# Substitutions in a minibinder against an AraC-like DNA-binding protein

The target was an AraC-like DNA-binding protein from Bacteroidota.

Target sequence: MSIPKDIQTVIQAPGNRNEEITRDYLAFLDQHIGELLEGRETEMLHINEIAQKLFISPVHLSNTVKLVTGRHPCYYFDLKIIQQANHLLAHTALSASEVARRLTFDPSNFLKFYKKLTGLTPTEFREGKGGDPSTTLLFVMDMHARAHQ

Starting binder sequence: SEEFEKELAKIKKKFKKIYKKLGKELAKAWESGDKKKEKKVEKKLDKLGKAFLEAMAKLYSDHGLYDEFYDFLEDVKNYGGMDTYMMHLFRR

Predicted complex (target, then binder):
């Protein structure tokens, strides 16, 4: 039940706990992936481990992120992994194997992960076969939505 | 327990090996443009996911760890399903 408009103008609190948790989760993902890429972190955390780092249960994290955003926690994790992979593929001469290793993937598993989520191989992305880089991110969003059908 | 962790490691090792083999077959199908082989491998990956879930369910049941099995299922839901869960679990 939403608070009526007239009442909320009188008693307005800064953000709610659910929004705070969701922002903390998304910020944690950015920091964690950055640390992996810089070599300061050697293990990509699973979502239940991320929940532990945020001092909440995996169920609480799942329910909160879904409530605030309409998406599973991993939707954003995968989106951010692909964003970083695409950045490296587009702006460096790193091989797809080296990009995979920086993200703590075996290269063959990264190929499967990347193509499943973007519809392209890393080589195809680098060659521009996907068109606008933002299109691969929309494909990731669509693939996660279809996994529930 | 130590026995549970030993059995869990065996299950993960077995399924990771198969997962990696199927990933290589999928890559070969993509390189050759063989869409029929691609679909066959994808069906094998779906069956692998179901078999992994069954193996994990049996493991937790054999050890009477029903609450822990529910925690596992919630973790899978955080990934949006078994397919995505396995992609992350076996990424190395």
């Amino acid at each position: 039940m939403s608070i009526p408009k007239d009442i909320q103008t009188v008693i307005q609190a800064p953000g709610n706990r659910n929004e705070e948790i969701t922002r903390d989760y998304l910020a944690f993902l950015d920091q964690h992936i950055g640390e992996l890429l810089e070599g300061r972190e050697t293990e990509m955390l699973h979502i239940n481990e991320i929940a532990q780092k945020l001092f909440i249960s995996p169920v609480h994290l799942s329910n909160t992120v879904k409530l605030v955003t309409g998406r599973h926690p991993c939707y954003y994790f995968d989106l951010k992994i692909i964003q970083q992979a695409n950045h490296l593929l587009a702006h460096t001469a790193l091989s797809a194997s080296e990009v995979a290793r920086r993200l703590t993937f075996d290269p063959s598993n990264f190929l499967k992960f990347y193509k499943k989520l973007t519809g392209l191989t890393p080589t195809e992305f680098r060659e521009g076969k996907g068109g606008d880089p933002s299109t691969t991110l929309l494909f990731v969003m669509d693939m996660h939505a279809r996994a529930h059908q | 327990s130590e026995e549970f962790e030993k059995e869990l490691a065996k299950i993960k090792k077995k399924f990771k090996k198969i997962y990696k083999k199927l990933g290589k077959e999928l890559a070969k199908a993509w390189e050759s443009g063989d869409k029929k082989k691609e679909k066959k491998v994808e069906k094998k990956l779906d069956k692998l996911g179901k078999a992994f879930l069954e193996a994990m369910a049996k493991l937790y049941s054999d050890h009477g760890l029903y609450d822990e099995f529910y925690d596992f299922l919630e973790d899978v839901k955080n990934y949006g399903g078994m397919d995505t869960y396995m992609m992350h679990l076996f990424r190395r």

All structures and binding outcomes here came from computation, with nothing measured experimentally.

## Step 1: Gly23→Leu, Glu74→Phe and Asn78→Asp

Gly23→Leu in helix 1, with Glu74→Phe and Asn78→Asp in helix 3, gave a better predicted binder. It became the template, the design on which further substitutions were made.

Gly23 had only grazed target Lys112, whereas leucine had the bulk to rest against Ser108, Asn109 and Lys112. Binder Asp78 kept the hydrogen bond to target Ser62 and added a salt bridge to Lys66, but lost a backbone bond to Cys74. Phe74 made little contact. The new packing and charge pairing both plausibly helped, though neither was tested alone.

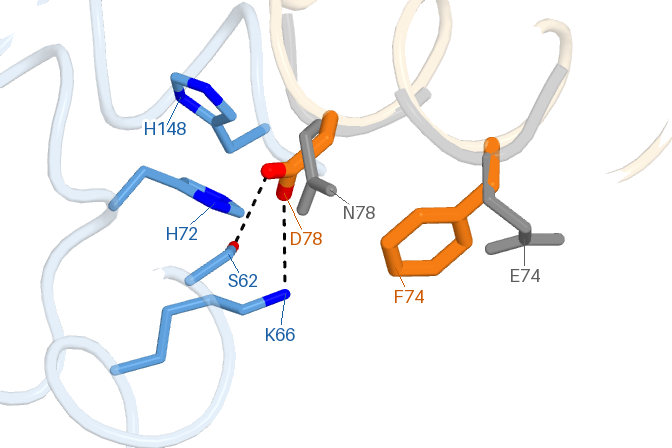
Asn78→Asp and Glu74→Phe near target Ser62, Lys66, His72 and His148, with the old binder laid onto the new pose (old side chains gray, new ones orange, target residues blue). Here and below, any dashes link polar atoms that lie close in one sampled model; the description keeps to bonds found in a majority of the models.

## Step 2: Thr84→Asn and Met87→Ile

The modelled interaction got stronger with Thr84→Asn and Met87→Ile in helix 4, and both joined the template. Threonine had hardly reached the target, while the amide of Asn84 hydrogen-bonded to target Asp78 and lay against Lys116. Ile87 retained methionine's packing against target Lys112 and Phe113. Elsewhere, binder Phe74 settled onto target Val59 and Ser62, and binder Glu42 paired with target Lys112, although the Lys66 salt bridge disappeared.

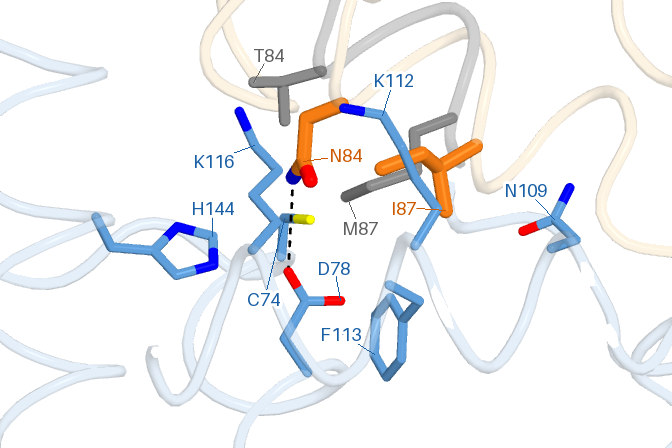
Met87→Ile and Thr84→Asn with target Asp78, Asn109, Lys112, Phe113 and Lys116.

## Step 3: Asp78→Thr and Tyr79→Trp

Asp78→Thr and Tyr79→Trp in helix 3 ranked far lower, leaving the template unchanged. Both new side chains leaned on target Ile47, but hydrogen bonds were lost from binder position 78 to target Ser62 and from position 79 to the Ile47 backbone. Extra nonpolar contact apparently could not replace the carboxylate and phenolic hydroxyl.

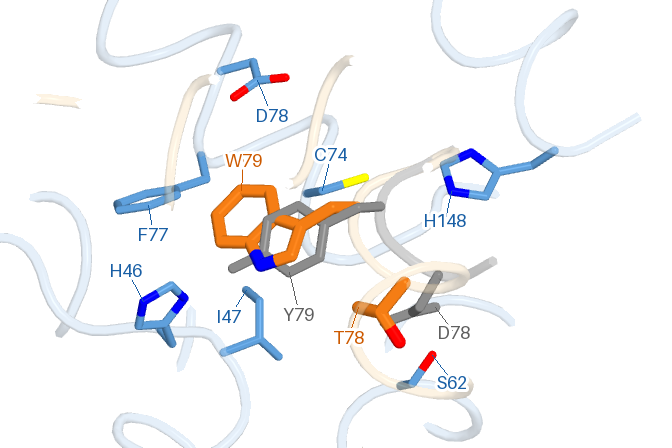
Tyr79→Trp and Asp78→Thr beside target Ile47, Ser62, Cys74 and Phe77.

## Step 4: Ala27→Gly and Gly80→Lys

Combining Ala27→Gly in helix 1 with Gly80→Lys in the loop after helix 3 gave a much poorer predicted binder, which was dropped. Lys80 reached target His72, Cys74, His144 and Ala147, but binder positions 78 and 80 lost their backbone hydrogen bonds to target His148. Glycine suits tight turns and destabilizes helices, so either substitution may have hurt the binder's shape.

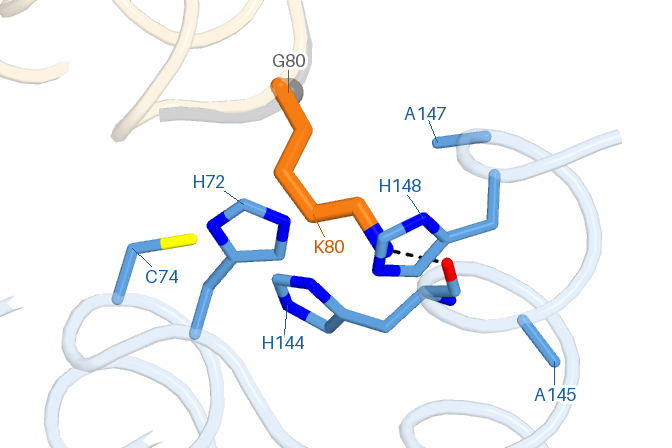
Gly80→Lys among target His72, Cys74, His144, Ala147 and His148.

## Step 5: Ile87→Met and Arg91→Leu

The reversion Ile87→Met, with Arg91→Leu in the C-terminal tail, underperformed badly in silico and was discarded. The variant could not be placed reliably on the target. Arg91 had lain against target Met44 and Phe105 while hydrogen-bonding to the Met44 and Leu45 backbone, which a leucine side chain cannot do. Since earlier designs had accommodated Met87, Leu91 was the likelier cause.

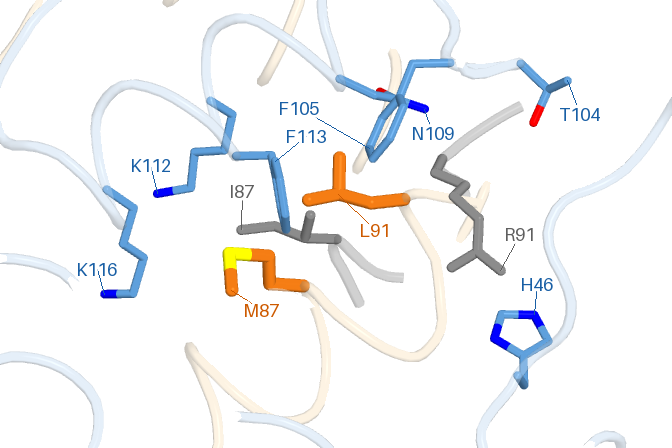
Arg91→Leu and Ile87→Met with target Phe105, Asn109, Lys112 and Phe113.

## Step 6: Leu23→Gln and Phe74→Ile

With Leu23→Gln and Phe74→Ile, the modelled interaction got much weaker, so the template stood. Gln23 still met target Lys112 but gave up Ser108 and Asn109, and the smaller Ile74 only brushed target Val59 and Ser62. Backbone bonds to target His148 also vanished. Looser packing by both helices probably contributed.

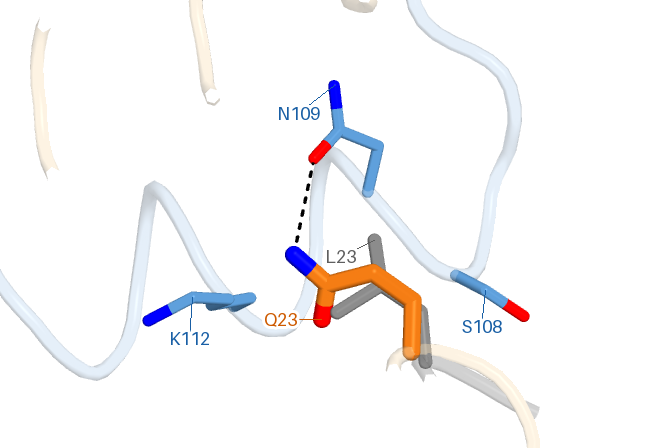
Leu23→Gln facing target Ser108, Asn109 and Lys112.

## Step 7: Ala27→Met and Arg91→Tyr

Ala27→Met plus Arg91→Tyr ranked lower and was not kept. Met27 reached target Ser108 and Leu111, extending alanine's marginal contact. Tyr91 stayed against target Phe105 but lost arginine's Met44 packing and its hydrogen bonds, including the backbone pairing with target Asp106. The losses in the tail seemingly outweighed any gain in helix 1.

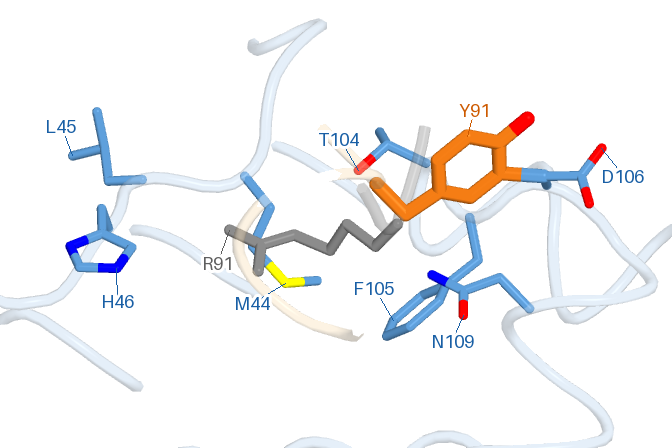
Arg91→Tyr near target Met44, Leu45, Phe105 and Asp106.

## Step 8: Leu23→Arg and Arg92→Phe

Leu23→Arg, with Arg92→Phe at the binder's last residue, produced a far poorer predicted binder and was set aside. No dependable pose emerged, leaving only the old contacts as clues. Arg23 would have put positive charge beside target Lys112, and Phe92 could not have reproduced arginine's salt bridge to target Glu43 or its hydrogen bond to the Thr42 backbone.

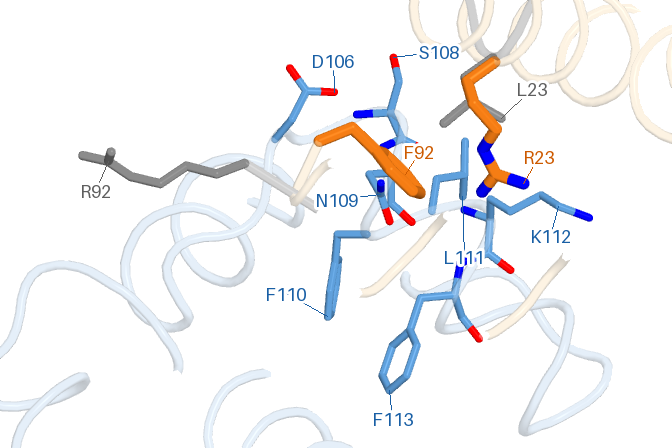
Arg92→Phe and Leu23→Arg laid onto the earlier design's pose, with target Asp106, Ser108, Asn109 and Lys112.

## Step 9: Lys77→Phe, Phe90→Gln and Arg92→Pro

Lys77→Phe in helix 3, Phe90→Gln in helix 4 and Arg92→Pro ranked far below the template, which was retained. The binder's placement was uncertain. Lys77 had scarcely met the target, and Phe90 had bonded to target Asn109 through its backbone. Proline removed the charge that paired with target Glu43 and may have constrained the tail, but the cause remained unresolved.

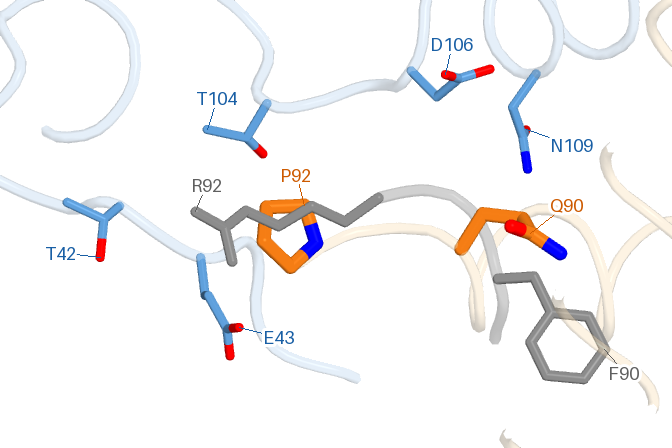
Arg92→Pro and Phe90→Gln superposed on the earlier design's pose, with target Thr42, Glu43 and Asn109.

## Step 10: Ala27→Met and Arg91→Val

Ala27→Met with Arg91→Val underperformed by a wide margin in silico and was rejected, yielding no trustworthy interface. It differed from step 7 only at position 91, so valine looked less suitable there than tyrosine. A short, branched side chain probably could not span target Met44 and Phe105.

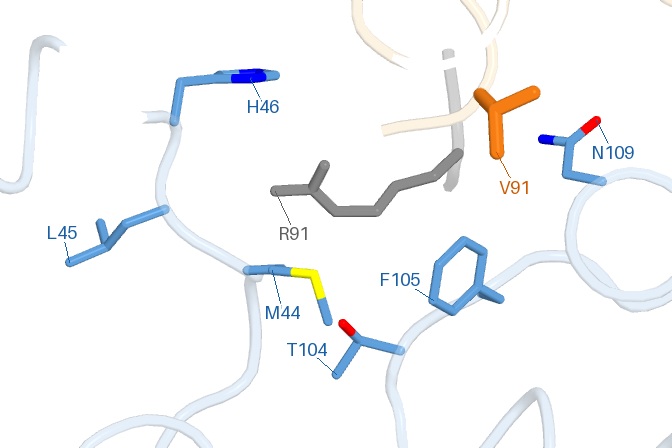
Arg91→Val with target Met44, Leu45, Thr104 and Phe105.

## Step 11: Ala27→Val, Phe90→Leu and Arg91→Glu

The modelled interaction became far weaker after Ala27→Val, Phe90→Leu and Arg91→Glu, and none was adopted. The complex was too uncertain to show new contacts. Glutamate was a reasonable suspect, since it cannot donate arginine's hydrogen bonds and would bring a carboxylate toward the nonpolar target residues Met44 and Phe105.

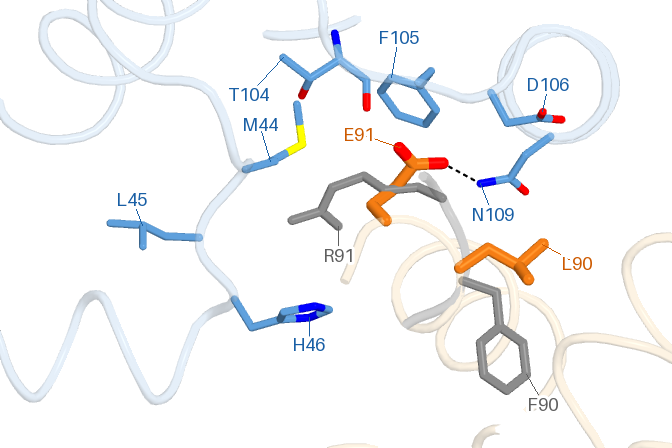
Arg91→Glu and Phe90→Leu beside target Met44, Phe105, Asp106 and Asn109.

## Step 12: Tyr19→Arg and Leu26→Gln

Tyr19→Arg and Leu26→Gln in helix 1 outperformed the template in silico and were carried forward. Tyr19 had only skimmed target Asn109, whereas the long, flexible Arg19 hydrogen-bonded to it, as did the backbone of binder Arg91. Position 26 stayed peripheral. Better engagement of Asn109 may have helped, although Tyr19 had also bonded to it in several lower-ranked variants.

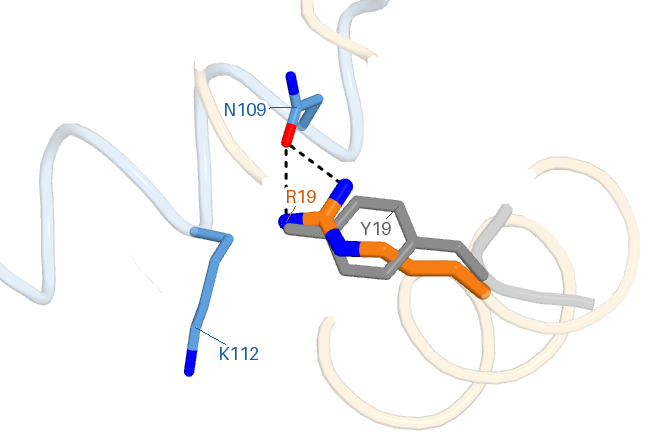
Tyr19→Arg next to target Asn109 and Lys112.

## Step 13: Asp75→Glu and Asp83→Glu

Asp75→Glu in helix 3 and Asp83→Glu in helix 4 made a poorer predicted binder, so both aspartates stayed. Position 75 had no lasting target contact in either form, and Glu83 preserved the salt bridges to target Lys112 and Lys116. However, binder Gly80, Arg91 and Arg92 lost hydrogen bonds, suggesting that the longer side chains shifted the fit.

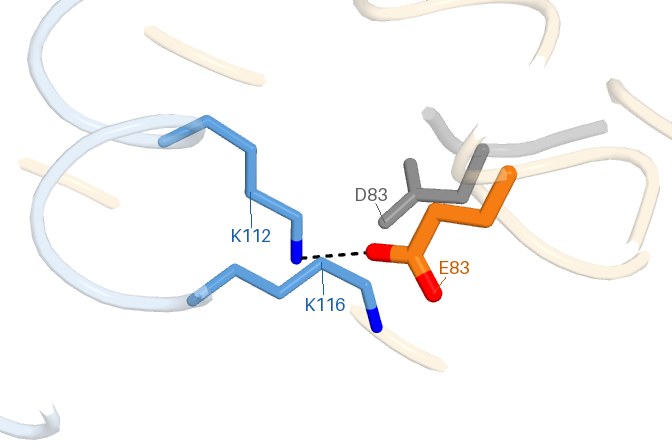
Asp83→Glu with target Lys112 and Lys116.

## Step 14: Lys77→Glu and Asp83→Glu

Pairing Lys77→Glu with Asp83→Glu also ranked lower and left the template intact. Position 77 kept a backbone bond to target His148. Glu83 touched target Lys112 and Lys116 but formed a salt bridge only with Lys112. Together with step 13, this pointed to a preference for the shorter aspartate, though Glu83 was never tried alone.

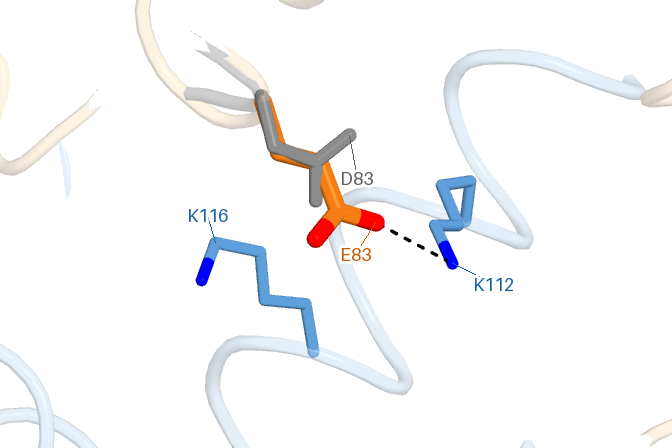
Asp83→Glu alongside target Lys112 and Lys116.

## Step 15: Ala27→Val and Arg91→Trp

Ala27→Val with Arg91→Trp was a better predicted binder and became the template. Val27 rested on target Leu111, which alanine had hardly reached. Trp91 kept arginine's contacts with target Met44, Phe105 and Asp106 and extended to Phe77 and Ile81. It traded the hydrogen bond to Met44 for bonds to target Thr104 and the Leu103 backbone. Tryptophan offers both a broad nonpolar face and a hydrogen-bond donor, which may explain why it fitted better than the other replacements, but its effect was not separated from that of Val27.

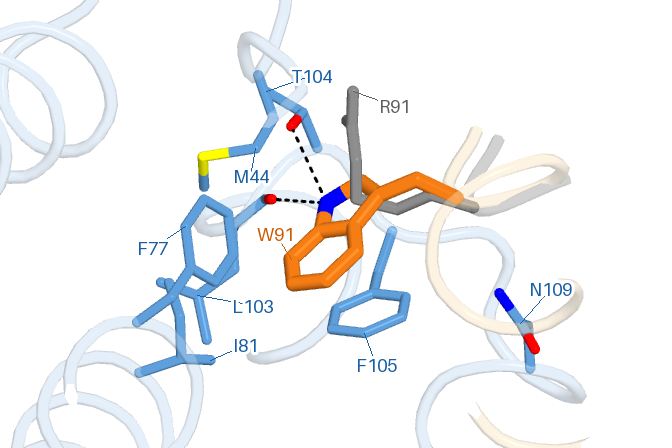
Arg91→Trp among target Met44, Phe77, Ile81, Leu103, Thr104 and Phe105.

## What the predictions favored

The step 15 design was the best overall and ranked far higher than the start, with a confidently predicted interface. It combined the substitutions from steps 1, 2, 12 and 15.

Final binder sequence: SEEFEKELAKIKKKFKKIRKKLLKEQVKAWESGDKKKEKKVEKKLDKLGKAFLEAMAKLYSDHGLYDEFYDFLFDVKDYGGMDNYMIHLFWR

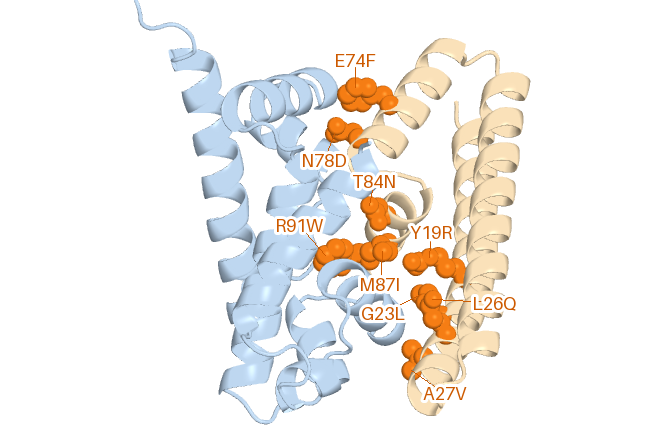
The final complex, with the target pale blue, the binder pale orange and side chains that differ from the start as orange spheres.

The predictions favored a large side chain at binder position 91 that could both pack and donate hydrogen bonds near target Met44 and Phe105, as tryptophan and arginine did. In helix 1 they favored nonpolar Leu23, Val27 and Trp30 against the target helix bearing Leu111 and Lys112, with Arg19 bonding to target Asn109. In helix 3 they favored aromatic Phe74 over target Val59, and Asp78 and Tyr79 as polar partners for target Ser62 and the Ile47 backbone. Binder Glu42 and Asp83 complemented the target's lysines, and binder Lys20 paired with target Asp106.

Because substitutions always came in groups, the warnings were tentative. The predictions disfavored leucine, valine, glutamate or tyrosine at binder position 91, polar or positive residues at 23, lengthening Asp83, and replacing Gly80 or Arg92. They also disfavored added bulk that cost hydrogen bonds without supplying enough in return.